# A nanobody against a HipA subdomain protein from Geotoga petraea

The target is a HipA N-terminal subdomain 1 domain-containing protein from Geotoga petraea, possibly just one domain of it: MNELRVVHNRKKGRITVGYLKKIPEGYLFEYDENYLKNNKKIFFAKSKGNKFINKKMFAFFKSRLPDEKRPDIQEILESYGLKEYDDFELLARTKGKIMTDNYEFEKMK

The starting binder is a nanobody: EVQLVESGGGLVQAGESLRLSCAASGSISNIYLMGWYRQPPGKQREGVAAISIAGRETYAESVKGRFAISKANAKNTVYLQMNSLRPEDTAVYYCKVITLRSSYWGQGTQVTVSS

Backbone model:
């Protein structure tokens, strides 16, 4: 079972935001309990609770991935050692890093 | 808008080395891959070497062991160290950068290897 830890890199250190899992129903995201004590939600801010399930990859994570239908997608996949598009694996291998923020994702055991 | 500038090309004798540089500038989104392609005289453009943001390197069979790709993430720059050059390495070398938004090409730099 693959799980990714969502980390926010700040000047004062790395803050665990939560965890993303691939589950039979789709995807589960759970905020870290300590994160919510001191920080605002980064998505689902108007929703109650700290666990969220969706059949499709959550928009926050999906926005960090190349579009599956782009013409150069096979070149990107090859560069990460993938034969086919797998959003969870791409997140793990790219670490979800983008230039506009300081979030990254770490594969759990 | 991304601009790519290659440098380091030139005329050398067989067996010598060259180092190519490609600097990316402009509105750079997340870079997935940086790499080098070449177009020999009268032939189609072909892949030479590429490096992912995570450091995974790939090479064309014809250059394995002779060429080495590297990057400086802080400068958005990719390098191609070309050792043991042969006349068949003569080509215009193009930088390519693949980002979250699109792929981009440089204008090319000429490498000529004389016997």
């Amino acid at each position: 079972m693959n799980e990714l830890r969502v980390v926010h890199n700040r000047k004062k250190g790395r803050i665990t935001v939560g965890y993303l899992k691939k589950i039979p129903e789709g995807y589960l995201f759970e905020y870290d309990e300590n994160y919510l004590k001191n920080n605002k939600k980064i998505f689902f801010a108007k929703s109650k609770g700290n666990k969220f399930i969706n059949k499709k990859m959550f928009a926050f994570f999906k926005s960090r991935l190349p579009d599956e239908k782009r013409p150069d997608i096979q070149e990107i996949l090859e560069s990460y050692g993938l034969k086919e598009y797998d959003d969870f694996e791409l997140l793990a291998r790219t670490k979800g890093k983008i230039m506009t923020d300081n979030y990254e994702f770490e594969k759990m055991k | 808008e991304v601009q790519l500038v290659e440098s380091g090309g030139g005329l050398v004798q067989a067996g010598e080395s060259l180092r190519l540089s490609c600097a990316a500038s402009g509105s750079i989104s997340n870079i997935y891959l940086m790499g080098w392609y070449r177009q020999p005289p009268g032939k189609q453009r072909e892949g030479v070497a590429a490096i992912s943001i995570a450091g995974r390197e790939t090479y064309a069979e014809s250059v394995k062991g002779r060429f080495a790709i590297s990057k400086a993430n802080a400068k958005n720059t990719v390098y191609l160290q070309m050792n043991s050059l042969r006349p068949e390495d003569t080509a215009v070398y193009y930088c390519k950068v693949i980002t979250l938004r699109s792929s981009y090409w440089g204008q090319g730099t000429q490498v000529t290897v004389s016997s």

On the target, the site takes in Ser63 to Pro66, the loop residues Arg70 and Asp72, a helix running from Glu75 to Tyr80, and a stretch from Arg93 to Met99. The binder meets it mainly with three loops, CDR1, CDR2 and CDR3. Numbering is sequential along each chain and follows no antibody scheme.

All structures, and all verdicts on whether binding rises, falls or holds, are computed rather than measured. Each trial mutates the baseline, meaning the best binder so far, and is compared with it.

## CDR3 and CDR1 around target Pro66

Trial 1 changes Leu100 to Tyr and Ser103 to Gly, both in CDR3, and is predicted to diminish binding. Leu100 starts against target Leu65, with its backbone hydrogen-bonded to target Arg70, while Ser103 only grazes the target. The mutant cannot be placed reliably, so contacts offer no explanation.

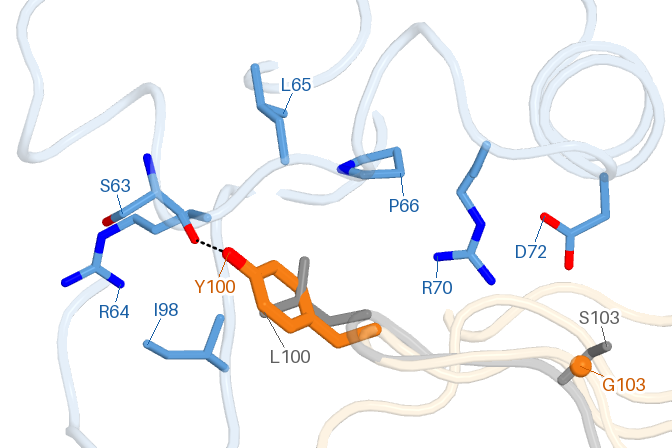
Leu100 to Tyr and Ser103 to Gly near target Leu65, Arg70 and Asp72, with old side chains gray, new ones orange and target residues blue. These views use one predicted model apiece and draw its polar contacts as dashes; a bond that most other predictions lack is treated as absent in the text.

Trial 2, Tyr32 to Phe in CDR1 with Ser102 to Pro in CDR3, is predicted to be harmless but no improvement, so the baseline stays. Without its hydroxyl, residue 32 loses a hydrogen bond to the target's Arg64 backbone. It also leaves target Ile76, but stays against Pro66, Tyr80 and Thr94 and bonds to Tyr80 through its own backbone. Residue 102 has little contact either way. The hydroxyl appears dispensable.

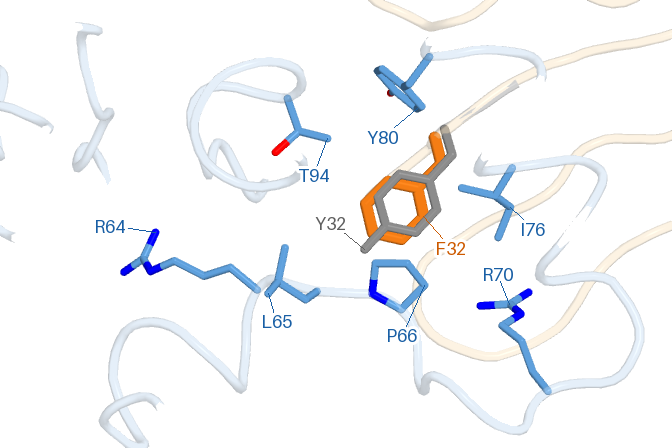
Tyr32 to Phe among target Arg64, Pro66, Tyr80 and Thr94.

## CDR2 and its neighbours along the target helix

Trial 3 pairs Leu33 to Val in CDR1 with Ser52 to Asn in CDR2, and is predicted to boost binding. The shorter Val33 gives up target Glu75 but keeps Ser79. Where Ser52 hardly reached the helix, Asn52 hydrogen-bonds to the target's Ser79 backbone and rests against Tyr80. An amide plausibly suits the end of a helix, where backbone carbonyls lack partners, though neither mutation is tested alone. Both enter the baseline.

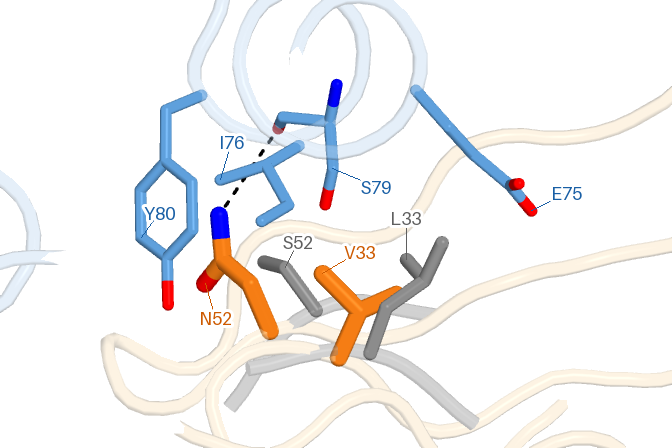
Leu33 to Val and Ser52 to Asn beside target Glu75, Ser79 and Tyr80.

In trial 4, Asn52 to Val and Arg56 to Tyr, both in CDR2, give what is expected to be a weaker binder. Val52 touches target Ser79 and Tyr80, but its side chain cannot hydrogen-bond. Arg56 had bonded to the backbone of target Glu78 and Ser79, whereas Tyr56 finds no lasting partner. Leaving this backbone without its donors is the likely cost.

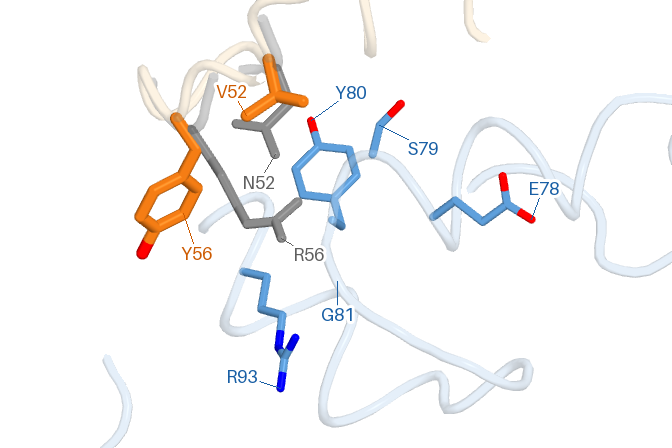
Asn52 to Val and Arg56 to Tyr near target Glu78, Ser79 and Tyr80.

Trial 5 changes Thr58 to Tyr in CDR2 and Ile98 to Val in CDR3, and is predicted to be very harmful. Thr58 has no consistent contact, while binder Ile98 lies against target Glu75 and Ile76. Trimming it might loosen that fit, but without a trustworthy model of the complex, either mutation could be responsible.

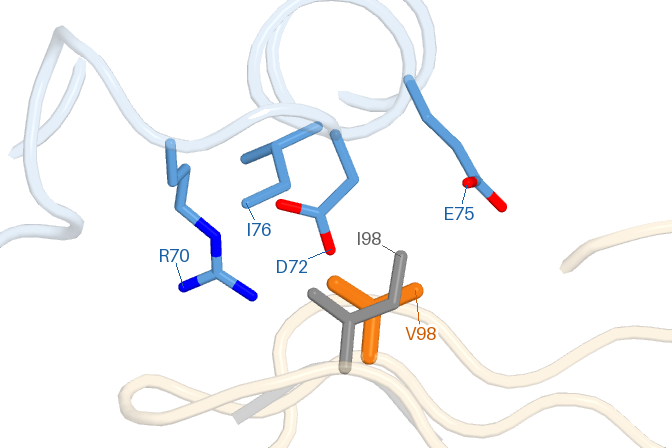
Binder Ile98 to Val near target Glu75 and Ile76.

Trial 6, Arg56 to Tyr with Leu100 to Gln, is expected to hurt. Gln100 keeps the backbone bond to target Arg70 and adds a hydrogen bond to the target's Ser63 backbone. Tyr56, however, merely brushes the surface, and the arginine's bonds to the helix are gone. A new hydrogen bond need not mean a net gain.

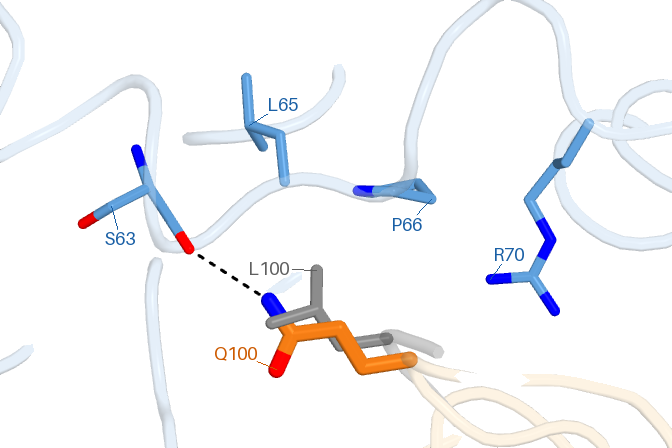
Leu100 to Gln beside target Ser63, Leu65 and Arg70.

## CDR1 between target Pro66 and Tyr80

With Asn30 to Ser and Tyr32 to Val in CDR1, trial 7 is more likely to bind, by the model. Residue 30 lets go of target Ile98, and Val32 touches only target Tyr80, dropping the tyrosine's contacts with Arg64 and Pro66. The binder settles differently: Arg56 forms a salt bridge with target Glu78, and CDR3 gains contact with target Asp72 and Pro66, although framework Tyr37 loses its bond to target Glu75. The benefit may lie in this repositioning. Both mutations are kept.

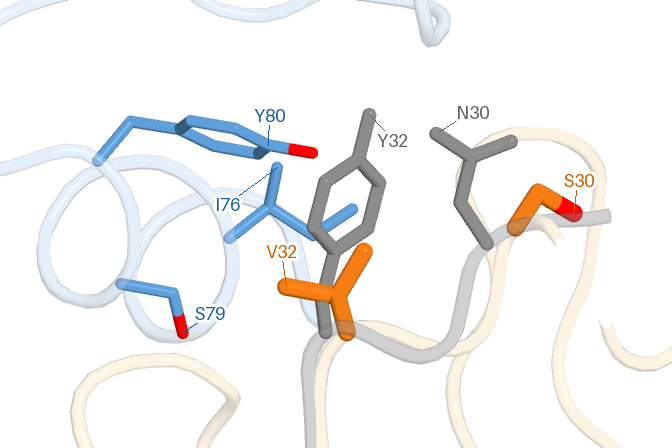
Tyr32 to Val and Asn30 to Ser with target Ile76, Ser79 and Tyr80, the old binder overlaid on the new pose.

Trial 8 makes a single mutation, Val32 to Leu, which is predicted to be helpful. Leucine reaches target Pro66 and Ile76, and its backbone hydrogen-bonds to target Tyr80. The binder moves again, losing the Glu78 salt bridge but bringing Ser30 to target Lys97 and Ile98. The gain belongs to this mutation, probably because the longer aliphatic chain fits the hydrophobic patch better. Leu32 joins the baseline.

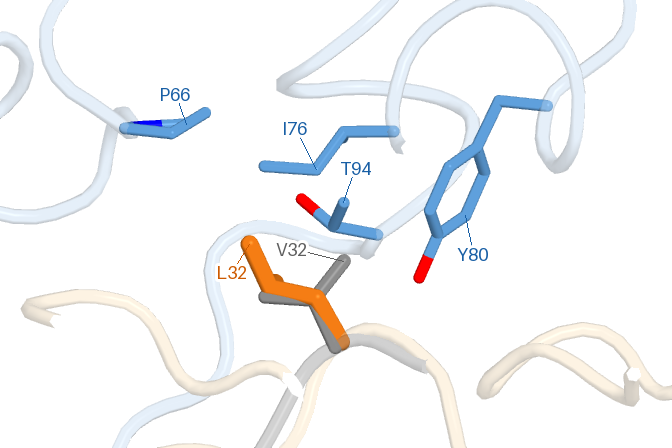
Val32 to Leu among target Pro66, Ile76 and Tyr80, the old binder overlaid on the new pose.

Trial 9 changes Leu32 to Tyr and, in CDR2, Ile53 to His, and is predicted to diminish binding. Tyr32 keeps the leucine's contacts and adds target Tyr80 and Thr94. His53 touches those two as Ile53 did, bonding to Tyr80 by its side chain in place of its backbone. Binder Ser30 and Val33 lose contacts, so the two rings may crowd their neighbours away.

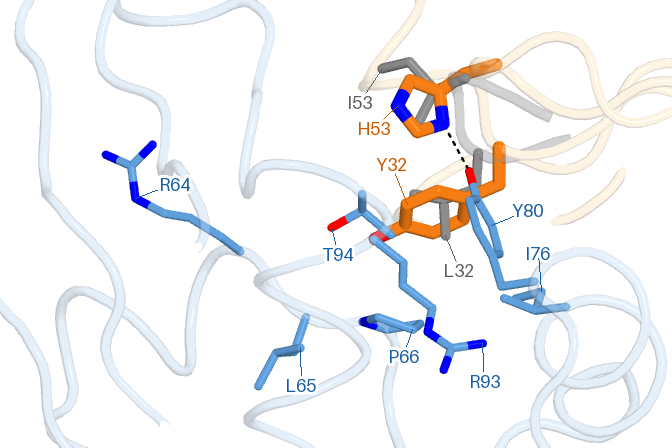
Leu32 to Tyr and Ile53 to His near target Pro66, Tyr80 and Thr94.

## The helix and the Arg70 loop

Trial 10, Asn52 to Tyr with Thr99 to Gln in CDR3, is expected to be a much weaker binder. In the baseline, Asn52 bonds to the target's Ser79 backbone and the backbone of Thr99 bonds to target Arg70. No dependable arrangement emerges for the mutant, leaving the cause open.

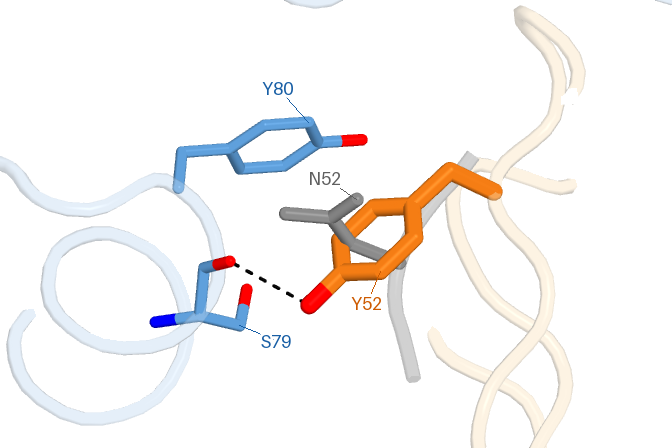
Asn52 to Tyr beside target Ser79 and Tyr80.

Trial 11 combines Asn52 to Tyr with Ser102 to Asn, and is predicted to diminish binding sharply. Tyr52 lies along target Glu75, Glu78 and Ser79, trading the Ser79 backbone bond for one to Glu78. The binder is displaced, Leu32 leaves target Pro66, and residue 102 loses its backbone bond to target Arg70. The ring may be too large for the asparagine's place.

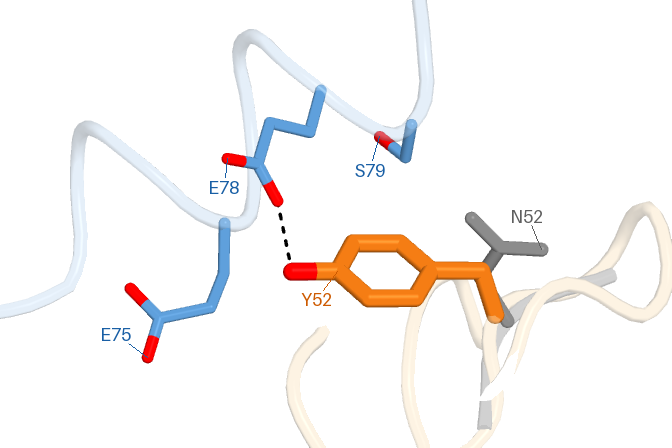
Asn52 to Tyr against target Glu75, Glu78 and Ser79, the old binder overlaid on the new pose.

Arg56 to Ala and Ile98 to Pro, in trial 12, are together predicted to be harmful. Alanine cannot replace the arginine's bonds to the helix backbone, and Pro98 keeps target Ile76 but loses Glu75. A new salt bridge from binder Lys96 to target Asp72 apparently fails to compensate.

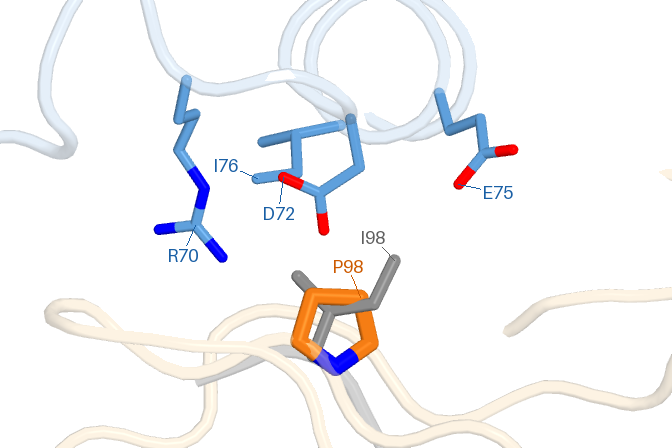
Binder Ile98 to Pro near target Glu75 and Ile76.

Trial 13 changes Leu32 to Arg and Leu100 to Arg, and is far less likely to bind, by the model. Both leucines touch target Pro66, with Leu100 also against Arg64 and Leu65. The mutant has no reliable placement, but two positive charges plausibly clash with a hydrophobic patch flanked by the target's own arginines.

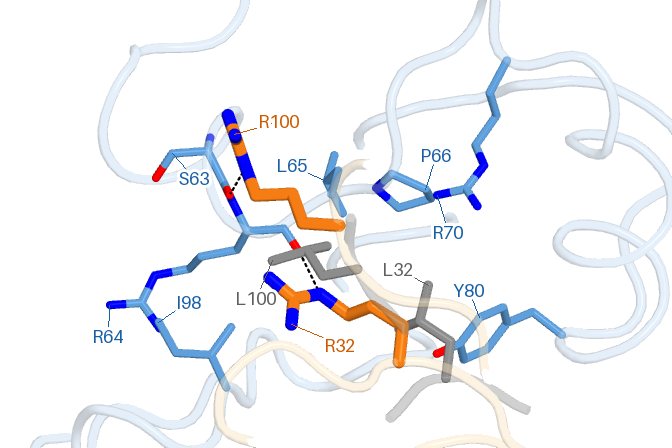
Leu100 to Arg and Leu32 to Arg near target Arg64, Pro66 and Arg70.

## Around the target's Arg93 to Met99 stretch

Trial 14, Ser29 to Arg in CDR1 with Ser102 to Asn, is predicted to leave binding about the same, and is not kept. Residue 29 goes from grazing target Met99 to a backbone-to-backbone bond with it, and Asn102 retains the backbone bond to target Arg70. Neither bond uses the new side chains. Asn102 being tolerated here points to Tyr52 as the problem in trial 11.

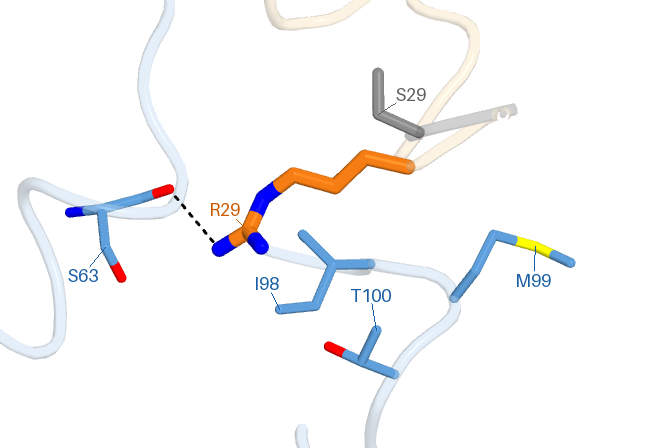
Ser29 to Arg beside target Ile98 and Met99.

In trial 15, Ser30 to Tyr and Arg56 to Gln are expected to hurt. Tyr30 leans on target Lys97 and Ile98 but lacks the serine's bond to the Lys97 backbone. Gln56, though polar, is shorter than arginine and only skims the helix. Both positions lose bonds to the target backbone, a likely reason for the drop.

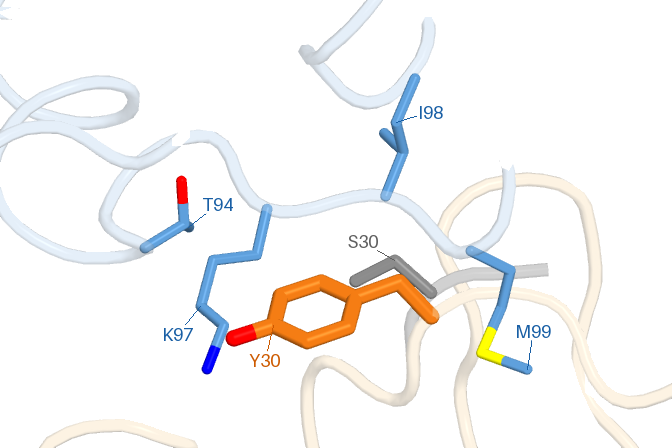
Ser30 to Tyr near target Lys97, Ile98 and Met99.

Trial 16 changes Ile53 to Ser and Ala54 to Glu in CDR2, and is expected to be a stronger binder. Ser53 gives up hydrophobic contact with target Tyr80 and Thr94, but keeps the backbone bond to Tyr80 and adds one from its hydroxyl. Ala54 scarcely met the target, whereas Glu54 forms salt bridges with target Lys95 and Lys97. Binder Ser30 switches to the target's Met99 backbone. Charge pairing and the extra bond may both contribute, and both mutations carry forward.

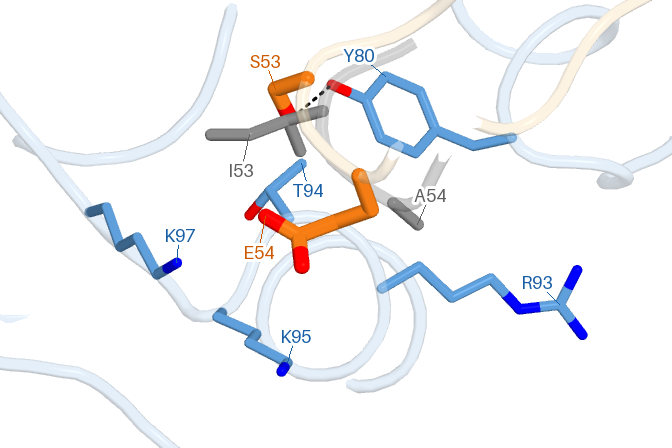
Ile53 to Ser and Ala54 to Glu beside target Tyr80, Lys95 and Lys97.

Trial 17, Ile51 to Tyr and Asn52 to Tyr in CDR2, is predicted to be very harmful. Tyr52 touches target Ser79 and Tyr80 without the asparagine's hydrogen bond. The binder repositions, taking residue 51 from the fringe of target Ser79 to Met99, while Leu32 loses target Ile76 and its Tyr80 bond. Added bulk again seems to upset the fit.

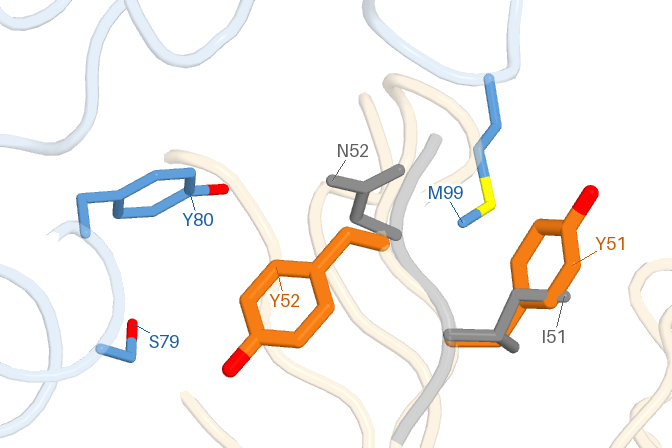
Asn52 to Tyr and Ile51 to Tyr with target Ser79, Tyr80 and Met99, the old binder overlaid on the new pose.

Trial 18 pairs Ser30 to Met with Leu100 to Tyr, and is expected to hurt considerably. Met30 touches target Lys97 but loses the serine's bond to the Met99 backbone. Tyr100 keeps all the leucine's contacts and adds target Ile98. These modest changes do not explain so large a drop.

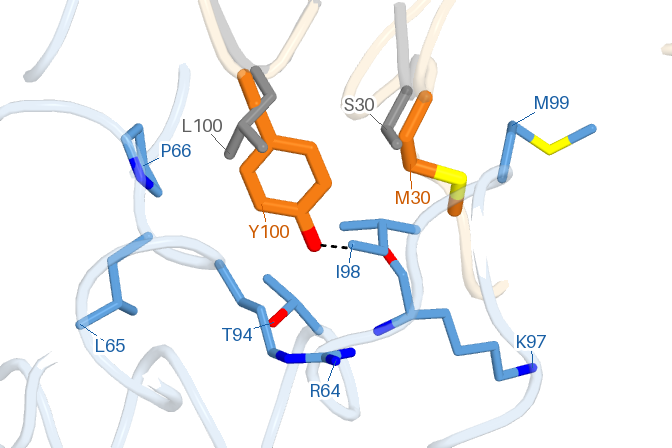
Leu100 to Tyr and Ser30 to Met near target Leu65, Pro66, Lys97 and Met99.

With Ser53 to Ile and Glu54 to Asp, trial 19 is less likely to bind, by the model. Ile53 regains target Thr94 but has no hydroxyl for Tyr80. Asp54 keeps the negative charge yet loses the salt bridges to target Lys95 and Lys97, presumably because it is one carbon shorter.

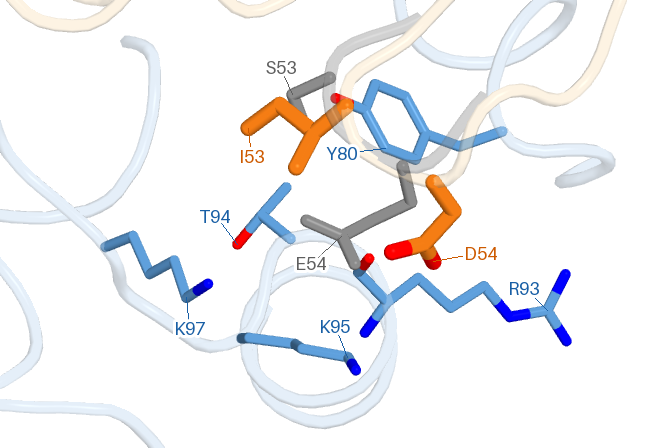
Glu54 to Asp and Ser53 to Ile near target Tyr80, Thr94, Lys95 and Lys97.

## The whole interface

The best design comes from trial 16. It carries Ser30, Leu32, Val33, Asn52, Ser53 and Glu54, has a confidently modelled interface, and is expected to be a much stronger binder than the start.

Its sequence is: EVQLVESGGGLVQAGESLRLSCAASGSISSILVMGWYRQPPGKQREGVAAINSEGRETYAESVKGRFAISKANAKNTVYLQMNSLRPEDTAVYYCKVITLRSSYWGQGTQVTVSS

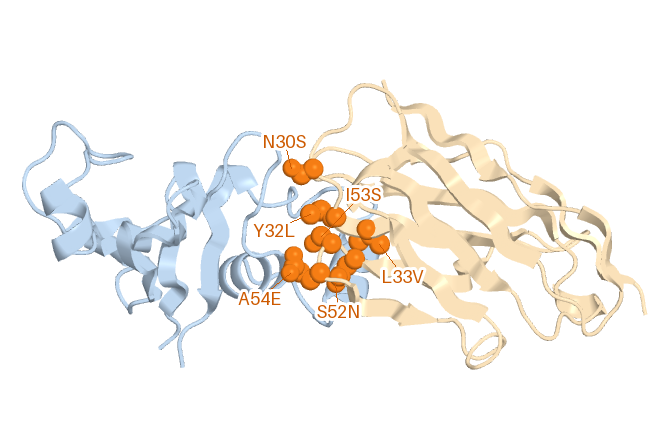
The final complex, with the target pale blue, the binder pale orange and side chains that differ from the start as orange spheres.

The predictions favor medium-sized aliphatic side chains against the target's Leu65, Pro66 and Ile76, supplied by binder Leu32, Ile98 and Leu100, with Val33 beside target Ser79. Only leucine over valine at 32 is shown in isolation; the other preferences are inferred from paired mutations.

At the target's helix end, Glu78 to Tyr80, they favor hydrogen-bonding side chains: compact Asn52 and Ser53, and the long Arg56. Target Lys95 and Lys97 appear to want an acid with glutamate's reach at 54, and a small serine at 30 suits the nearby backbone. Binder Tyr37 and Lys96 hold target Glu75, and the CDR3 backbone at 99, 100 and 102 holds target Arg70, although the side chains at 37 and 96 are never varied.

The predictions argue against tyrosine at 52, replacing Arg56, Ile98 or Leu100, bulk at 30, and positive charge at 32 and 100 together. Positions 29 and 102 look more forgiving. On this target, a larger side chain that touches more residues is often part of a design predicted to bind less well.